User: The target is the addiction module toxin RelE from an Acidobacteriota bacterium, possibly just one domain of it: MLEVMKYKQTIQDAASECGCRFQSVSEAQTGNGWKRYRVEYQKDSGRRERIFIYLFDKSTDASVKDDVVRGIRYQEELSQQIAAAVAESA

The starting binder is an antibody Fv: VH: QVQLVESGGGLVKPGGSLRLSCAASGFTFSRSFMNWVRQAPGKGLEWVGRIFTERGGGTTDHAAPVKGRFAISRDDSENTLYLQMNSLKTEDTAVYYCTTGPSEFYSAVSWLRTVWGQGTMVTVSS VL: DIQMTQSPSSLSASVGDRVTITCRAGQSVDLFLNWYQQKPGKAPKLLIYAASNLQSGVPSRFSGSGSGTDFTLTISSLQREDFATYYCQQLDFDLSFGGGTKVEIK

Predicted complex (target, then binder):
């Protein structure tokens, strides 16, 4: 069982707070004292996106929630910037 | 604007020690992972190591050639990254760069952007 | 260490040529690959991040492609200011670099 799965509900709630639907989490990489996980989510448009979060020995539900919310909001901001740039060039 | 300025380079004899500093400004240093990268004269770029944030418990990674000899630390109150180099060898001669990134929170695309300092030269010679 | 094999190690080309540089990772690094340009006496400059995303201020003649183990940097029409050494870097684990490609203008 992936260590991150104990945070599954927290990740789902964080995605919902951002207006997104949690899809999956998978292990992306492991190092000394850290693990990185790929979190996939779906937007209302049906488009799937992904973010990456780290788990450390000090990680808590609060820190995981904060990382997911910030990560999704940053990805959404980037997506909006790309969409605006495409529209401007038309 | 993000700015990184390395200092502390110089000439040192084999077996000696040296501490490099990297002064950071223009971003939230305490939430950024930080790296050291080096380049020997006429050679390619070589990653030296990384330090995570305080939330990561100050965890560090090092490349094999420097593991056990170099130590990375940070002082978030002074926005400063450090590289302590001990038991220096002639093959440690290089320009040393500090680099930003990634931050603690991520999208898959944007967190891979890196910013580099100008570098500081370390010469290890008899 | 994830081994990064970059090729060619050097090349010569004329202004206007299409230049292709490749980078192969010893194991999958997903999209966690950056490309840098370095001119003599200067710090490396980020060109492409996350395999294919052009950094702000980089000319559109530069592009990146690939995922997993095989990645390509392309310069669609080489200019005199593109004389430099180019590096790939994986950022999936221990952040290792390729050996570099020196591009010389004829």
């Amino acid at each position: 069982m992936l260590e991150v799965m104990k945070y599954k509900q927290t990740i789902q709630d964080a995605a919902s707070e951002c207006g997104c639907r949690f899809q999956s989490v998978s292990e992306a990489q492991t190092g000394n004292g850290w693990k990185r996980y790929r979190v996939e989510y779906q937007k209302d448009s049906g488009r799937r996106e992904r973010i990456f979060i780290y788990l450390f020995d000090k990680s808590t539900d609060a820190s995981v929630k904060d990382d997911v919310v910030r990560g999704i909001r940053y990805q959404e901001e980037l997506s909006q910037q790309i969409a605006a740039a495409v529209a401007e060039s038309a | 604007q993000v700015q990184l300025v390395e200092s502390g380079g110089g000439l040192v004899k084999p077996g000696g020690s040296l501490r490099l500093s990297c002064a950071a400004s223009g971003f939230t240093f305490s939430r950024s992972f930080m790296n050291w990268v080096r380049q020997a004269p006429g050679k390619g770029l070589e990653w030296v190591g990384r330090i995570f944030t305080e939330r990561g418990g100050g965890t560090t990674d090092h490349a094999a050639p420097v593991k056990g000899r170099f130590a990375i630390s940070r002082d978030d109150s002074e926005n400063t990254l450090y590289l302590q180099m001990n038991s220096l060898k002639t093959e440690d001669t290089a320009v040393y760069y500090c680099t930003t990134g990634p931050s603690e929170f991520y999208s898959a695309v944007s967190w891979l952007r890196t910013v580099w300092g100008q570098g500081t030269m370390v010469t290890v010679s008899s | 260490d994830i081994q990064m094999t970059q090729s060619p190690s050097s090349l010569s080309a004329s202004v206007g040529d299409r230049v292709t540089i490749t980078c192969r990772a010893g194991q999958s690094v997903d999209l966690f690959l950056n490309w840098y340009q370095q001119k003599p006496g200067k710090a490396p400059k980020l060109l492409i991040y996350a395999a294919s995303n052009l950094q702000s201020g980089v000319p559109s003649r530069f592009s990146g492609s690939g995922s997993g183990t095989d990645f390509t940097l392309t310069i669609s029409s080489l200019q005199r200011e593109d004389f430099a050494t180019y590096y790939c870097q994986q950022l999936d684990f221990d952040l290792s670099f390729g050996g570099g490609t020196k591009v010389e203008i004829k």

Where is the site?

Advisor: It spans target strands carrying Q29, W34, R36, R50, F52 and Y54, a loop with F56, and a helical stretch from S63 to A85. Binder residues are marked HC or LC for heavy or light chain, numbered sequentially along each; unmarked residues are the target's. Each mutant is compared with the template, the best design so far. All structures and binding effects here are computed, not measured.

User: What happens with HC F105G and HC S107P together?

Advisor: HC F105 rests against target R70 and Y74, and HC S107 hydrogen bonds to Q75. The pair is predicted to be neutral, so the template stays. The glycine makes a backbone hydrogen bond with G71 and the proline meets Y74 and Q75, perhaps offsetting the losses.

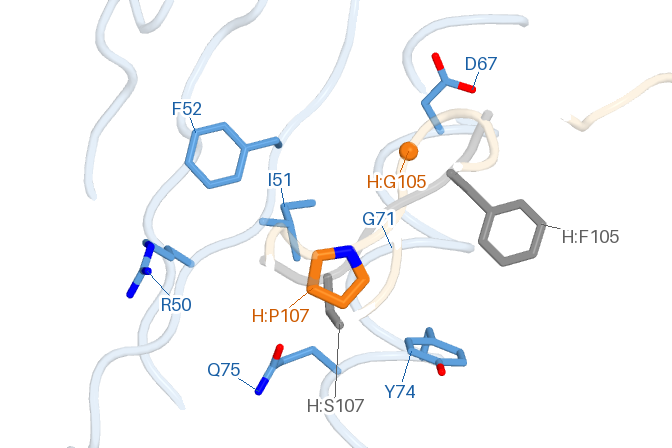
HC F105G and HC S107P near target G71, Y74 and Q75, with old side chains gray, new ones orange and target residues blue. The close-ups each come from a single predicted structure, whose polar contacts are dashed; the description keeps to bonds found in a majority of the models.

User: And LC D92N with LC D94P?

Advisor: LC D92 has a salt bridge to target R36 and hydrogen bonds to Q29 and R36, while LC D94 has no lasting contact. This mutant is predicted to stabilize the complex and becomes the template. The asparagine still hydrogen bonds to R36 and touches Q29; the proline makes no steady contact. Proline may stiffen the loop, but neither change is tested alone.

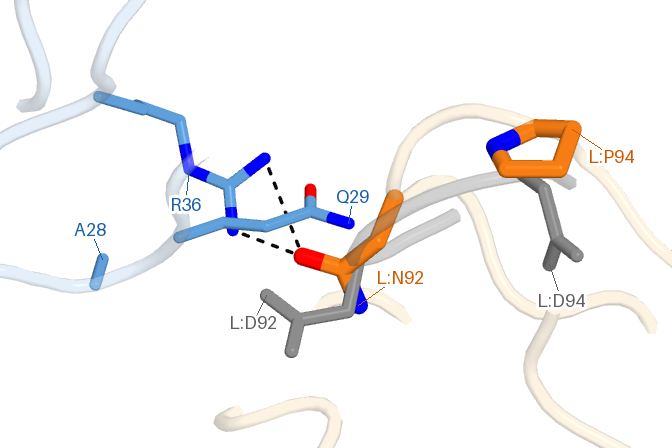
LC D92N and LC D94P with target Q29 and R36.

User: How about HC R55H plus HC S107N?

Advisor: HC R55 forms a salt bridge with target D67, hydrogen bonds to S63 and touches F56. HC S107 lies against Q75. Predicted affinity is lower. Histidine stays beside F56 and S63 but loses both polar links, a plausible cost, although the asparagine's move to F52 could also matter.

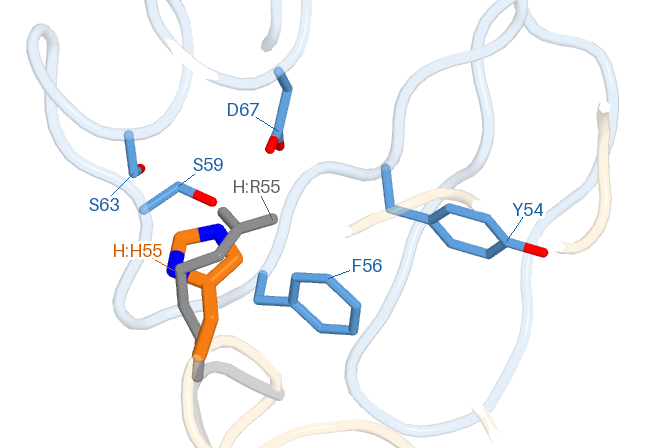
HC R55H with target F56, S63 and D67.

User: What does LC D30E do?

Advisor: LC D30 pairs with target R38 and R50 and touches F52. The change is predicted to weaken binding. Glutamate keeps both salt bridges, but the F52 contact goes, as does that of neighboring LC L31 with R50. The longer side chain may fit this spot less well.

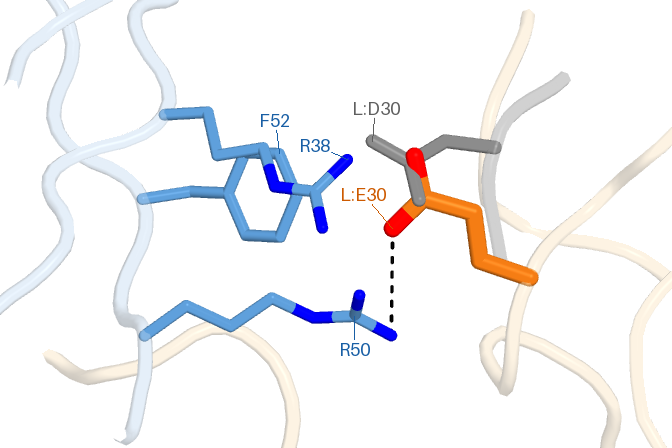
LC D30E with target R38, R50 and F52.

User: What about combining HC S107K, LC L31I and LC F32L?

Advisor: HC S107 contacts target Q75, LC L31 contacts R50, and LC F32 lies over R36 and F52. This mutant is expected to be a weaker binder. The lysine reaches Y74, but both new LC residues only graze their partners. Looser packing on the strands is a likely cause, though the changes cannot be separated.

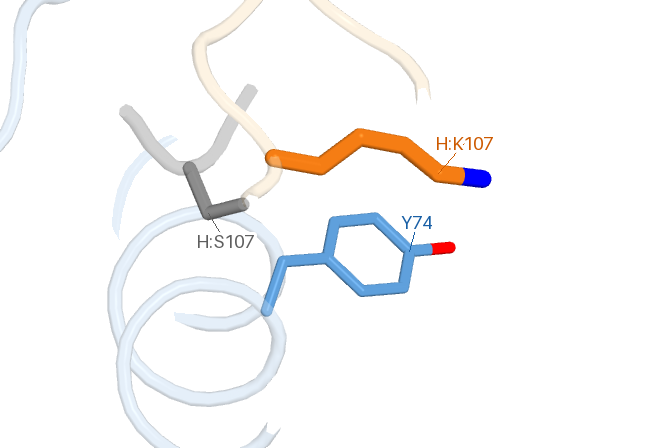
HC S107K beside target Y74, with the old binder laid onto the new pose.

User: And HC Y106E, HC S107Y and LC D30R?

Advisor: HC Y106 sits among target R36, F52 and Y54, hydrogen bonding to R36 and the F52 backbone. HC S107 touches Q75, and LC D30 pairs with R38 and R50. The combination is predicted to be strongly deleterious. No reliable binding arrangement emerges, so new contacts are unknown. Losing a well-connected ring and placing arginine beside two target arginines could both contribute.

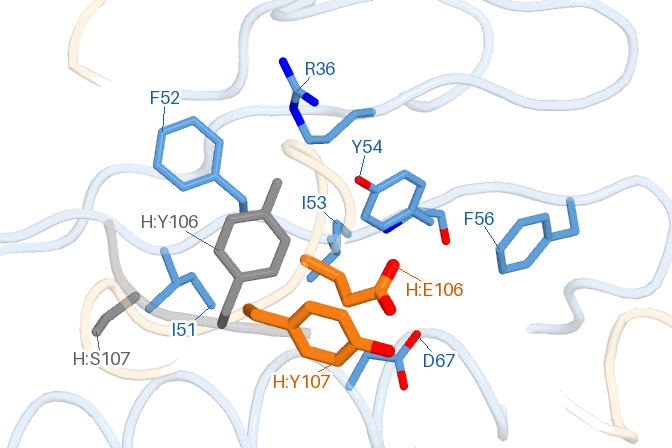
HC Y106E and HC S107Y laid onto the template's pose, near target R36, F52 and Y54.

User: What does HC F105G do alone?

Advisor: In this template the ring leans on target D67 and R70. Predicted affinity is essentially unchanged, and the template is kept. Glycine only brushes D67, R70 and G71, while HC R31 gains contact with R70. The ring seems to add little in this setting.

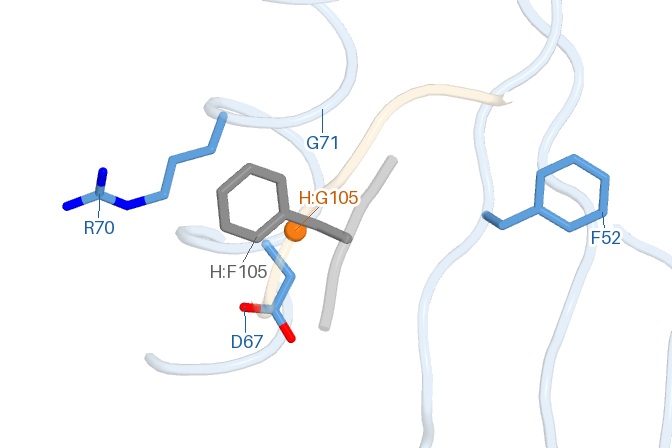
HC F105G with target D67, R70 and G71.

User: How does LC N53I fare?

Advisor: LC N53 only just reaches target I82. The change is predicted to be beneficial and joins the template. Isoleucine nestles against L78 and I82, and these greasy helix residues probably suit a hydrocarbon side chain better than an amide. The advantage holds even though LC D30 loses its salt bridge to R38.

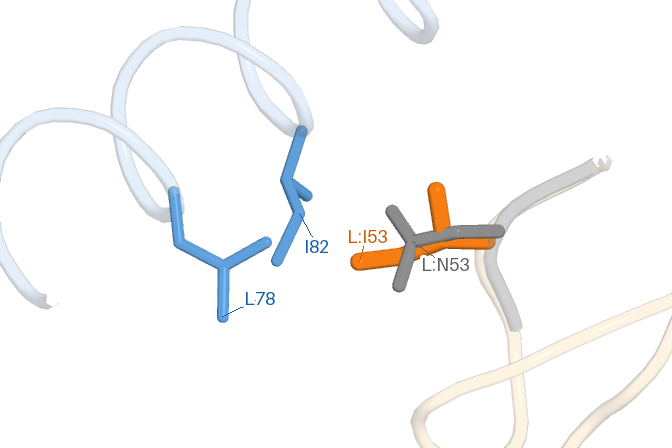
LC N53I with target L78 and I82, the old binder laid onto the new pose.

User: And HC A108I?

Advisor: HC A108 has no steady target contact in the template. The change is predicted to be neutral and is not carried forward. Isoleucine reaches target Y74, and LC I53 picks up Q81, so added hydrophobic contact evidently does not always pay.

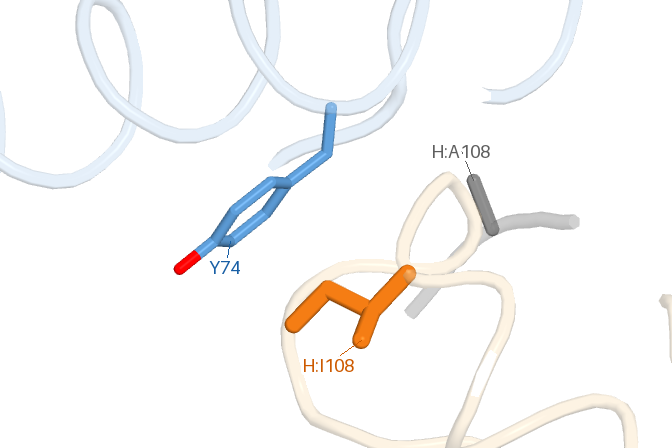
HC A108I beside target Y74, with the old binder laid onto the new pose.

User: What about HC F33W, HC S107P and HC W111G together?

Advisor: HC F33 lies against target Y54, HC S107 now hydrogen bonds to R36, and HC W111 has no lasting contact. This mutant is expected to be a much stronger binder and becomes the template. Tryptophan keeps the Y54 contact, proline settles against D67 and R70, and glycine makes no steady contact. HC D61 also gains a hydrogen bond to W34. Proline and glycine may reshape the third HC loop, but no single change can take the credit.

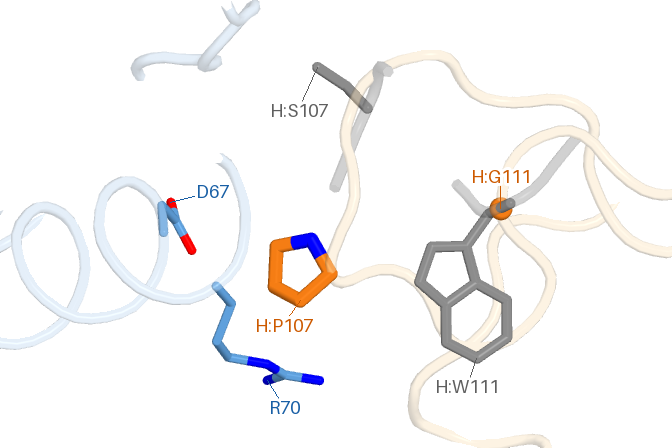
HC S107P and HC W111G with target D67 and R70, the old binder laid onto the new pose.

User: What happens with LC F93G?

Advisor: LC F93 rests on target Q29 and W34, with a backbone hydrogen bond to Q29. The change is predicted to destabilize the complex. Glycine merely skims Q29, R36 and Y54, suggesting that the ring's cover of W34 is useful, and perhaps its steadier backbone too.

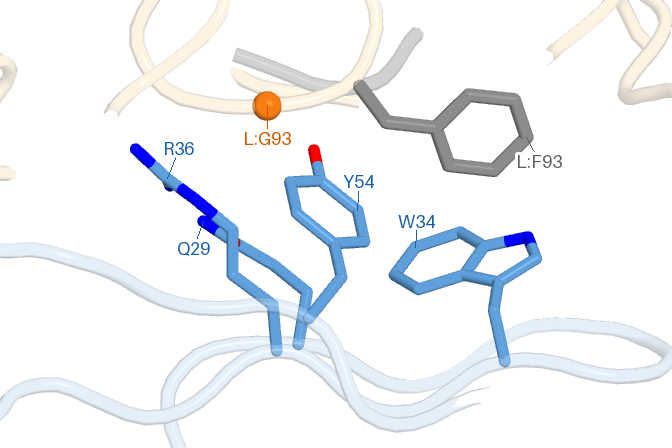
LC F93G with target Q29, W34, R36 and Y54.

User: And LC Q55E?

Advisor: LC Q55 makes no steady contact with the target. Predicted affinity is lower with glutamate, which makes none either. HC Y106 loses its contact with Y74, but the contacts offer no clear explanation.

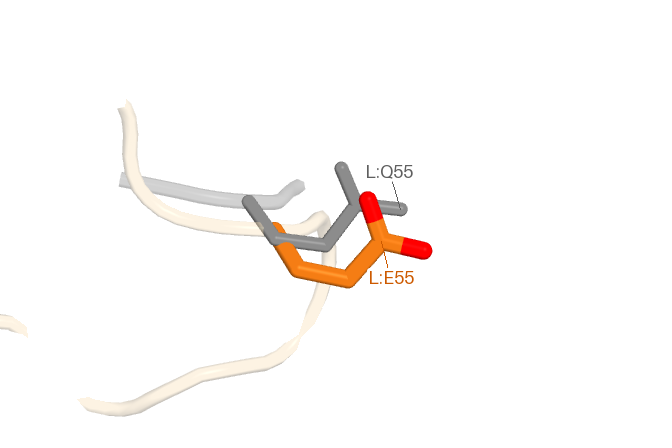
LC Q55E, with no target residue close enough to draw.

User: How about LC D30N?

Advisor: LC D30 now has a salt bridge with target R50. The change is predicted to weaken binding greatly. Asparagine is about the same size but uncharged, and only grazes R50 and F52, so the charge probably matters. Given the glutamate result, aspartate's shorter reach appears to matter as well.

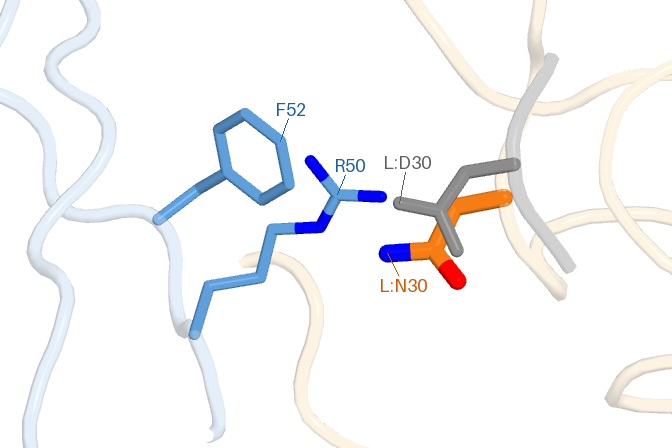
LC D30N with target R50 and F52.

User: What do HC R50F and HC F52Y do together?

Advisor: HC R50 lightly touches target W34 and Y54, and HC F52 fits against W34, Y54 and F56. The pair is predicted to destabilize the complex severely. Both new rings contact F56 and the tyrosine hydrogen bonds to D67, but the binder shifts. HC R55 loses its salt bridge to D67, HC D61 loses its hydrogen bond to W34, and HC E104 ends up near the like-charged D67. Either change might be disturbing the fit against this aromatic patch.

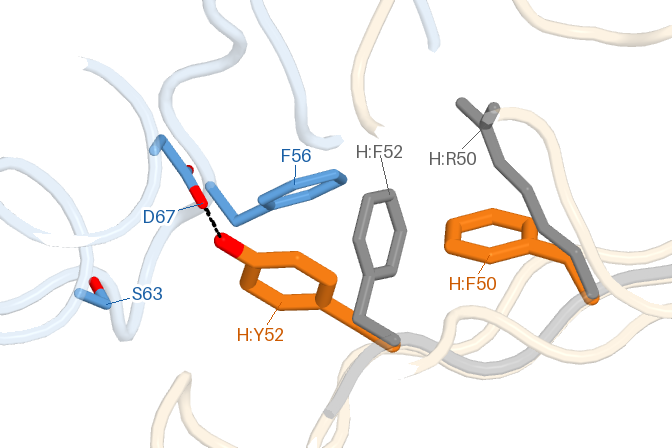
HC R50F and HC F52Y with target F56, S63 and D67, the old binder laid onto the new pose.

User: And HC G56E with LC D30E and LC F93G?

Advisor: HC G56 brushes target F56, LC D30 pairs with R50, and LC F93 covers Q29 and W34. The mutant is predicted to be deleterious. HC E56 contacts F56, and LC E30 bridges to R38 and R50 and touches F52, but LC G93 leaves W34. Each LC change is also unfavorable alone, so they may account for the result; the effect of HC G56E is unresolved.

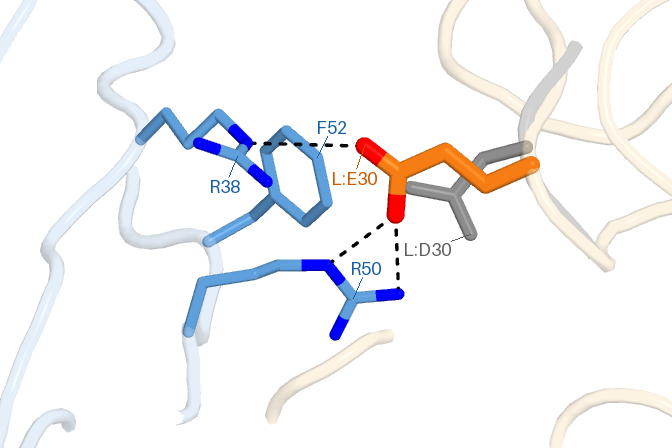
LC D30E with target R38, R50 and F52.

User: What about HC F105G with HC P107G?

Advisor: HC F105 now contacts target I53, Y54 and D67, and HC P107 contacts D67 and R70. This mutant is expected to be a weaker binder. The glycines make only glancing contact with R70, G71 and Q75, and HC Y106 leaves Y74. Lost packing and a floppier loop are plausible causes. HC F105G is neutral in an earlier template, but the ring has different partners here, so the proline's loss cannot be singled out.

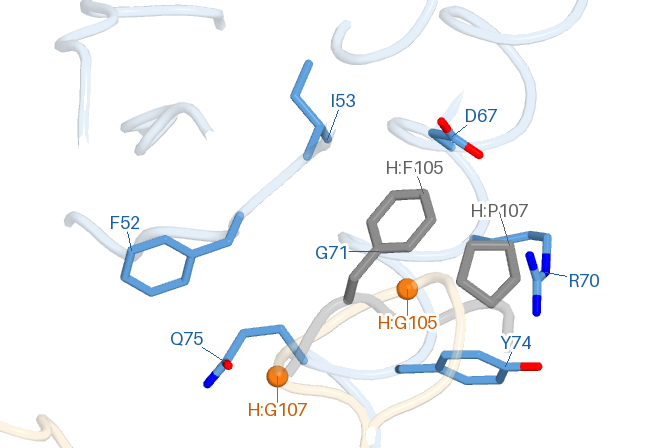
HC F105G and HC P107G near target I53, D67, R70, G71 and Q75.

User: Which design is best overall?

Advisor: It carries HC F33W, HC S107P, HC W111G, LC N53I, LC D92N and LC D94P. Its predicted affinity is far higher than that of the starting Fv, and its interface is modelled with confidence: VH: QVQLVESGGGLVKPGGSLRLSCAASGFTFSRSWMNWVRQAPGKGLEWVGRIFTERGGGTTDHAAPVKGRFAISRDDSENTLYLQMNSLKTEDTAVYYCTTGPSEFYPAVSGLRTVWGQGTMVTVSS VL: DIQMTQSPSSLSASVGDRVTITCRAGQSVDLFLNWYQQKPGKAPKLLIYAASILQSGVPSRFSGSGSGTDFTLTISSLQREDFATYYCQQLNFPLSFGGGTKVEIK

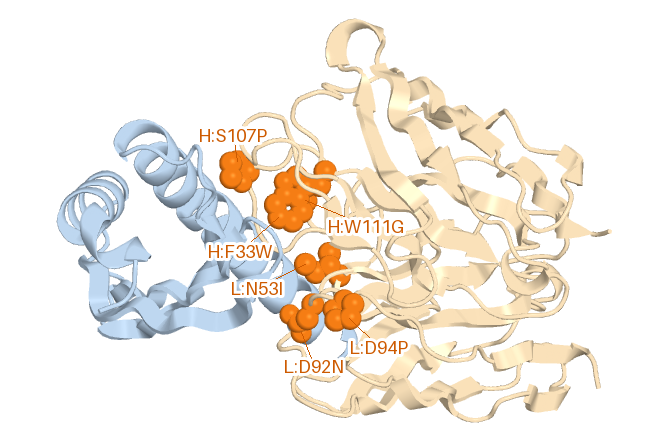
The whole final complex, with the target pale blue, the binder pale orange and side chains that differ from the start as orange spheres.

User: So what does this target want from a binder?

Advisor: The predictions favor a short acidic side chain at LC 30 facing target R50, a hydrophobic one at LC 53 against L78 and I82, and an aromatic ring at LC 93 over Q29 and W34. Single changes support each of these.

Evidence from combined changes favors rings at HC 33, HC 52 and LC 32 over the target's W34, F52, Y54 and F56, and arginine at HC 55 for D67. It also favors HC P107 against D67 and R70 together with HC G111, and LC N92 beside R36 together with LC P94. In the final model, HC E104 pairs with R36 and HC E54 with K58, though neither position is tested.

The predictions argue against neutralizing or lengthening LC D30, stripping the ring from LC F93, placing glutamate at LC 55, making HC R50F and HC F52Y together, or putting glycine at both HC 105 and HC 107. Extra bulk at HC 108 brings no predicted gain.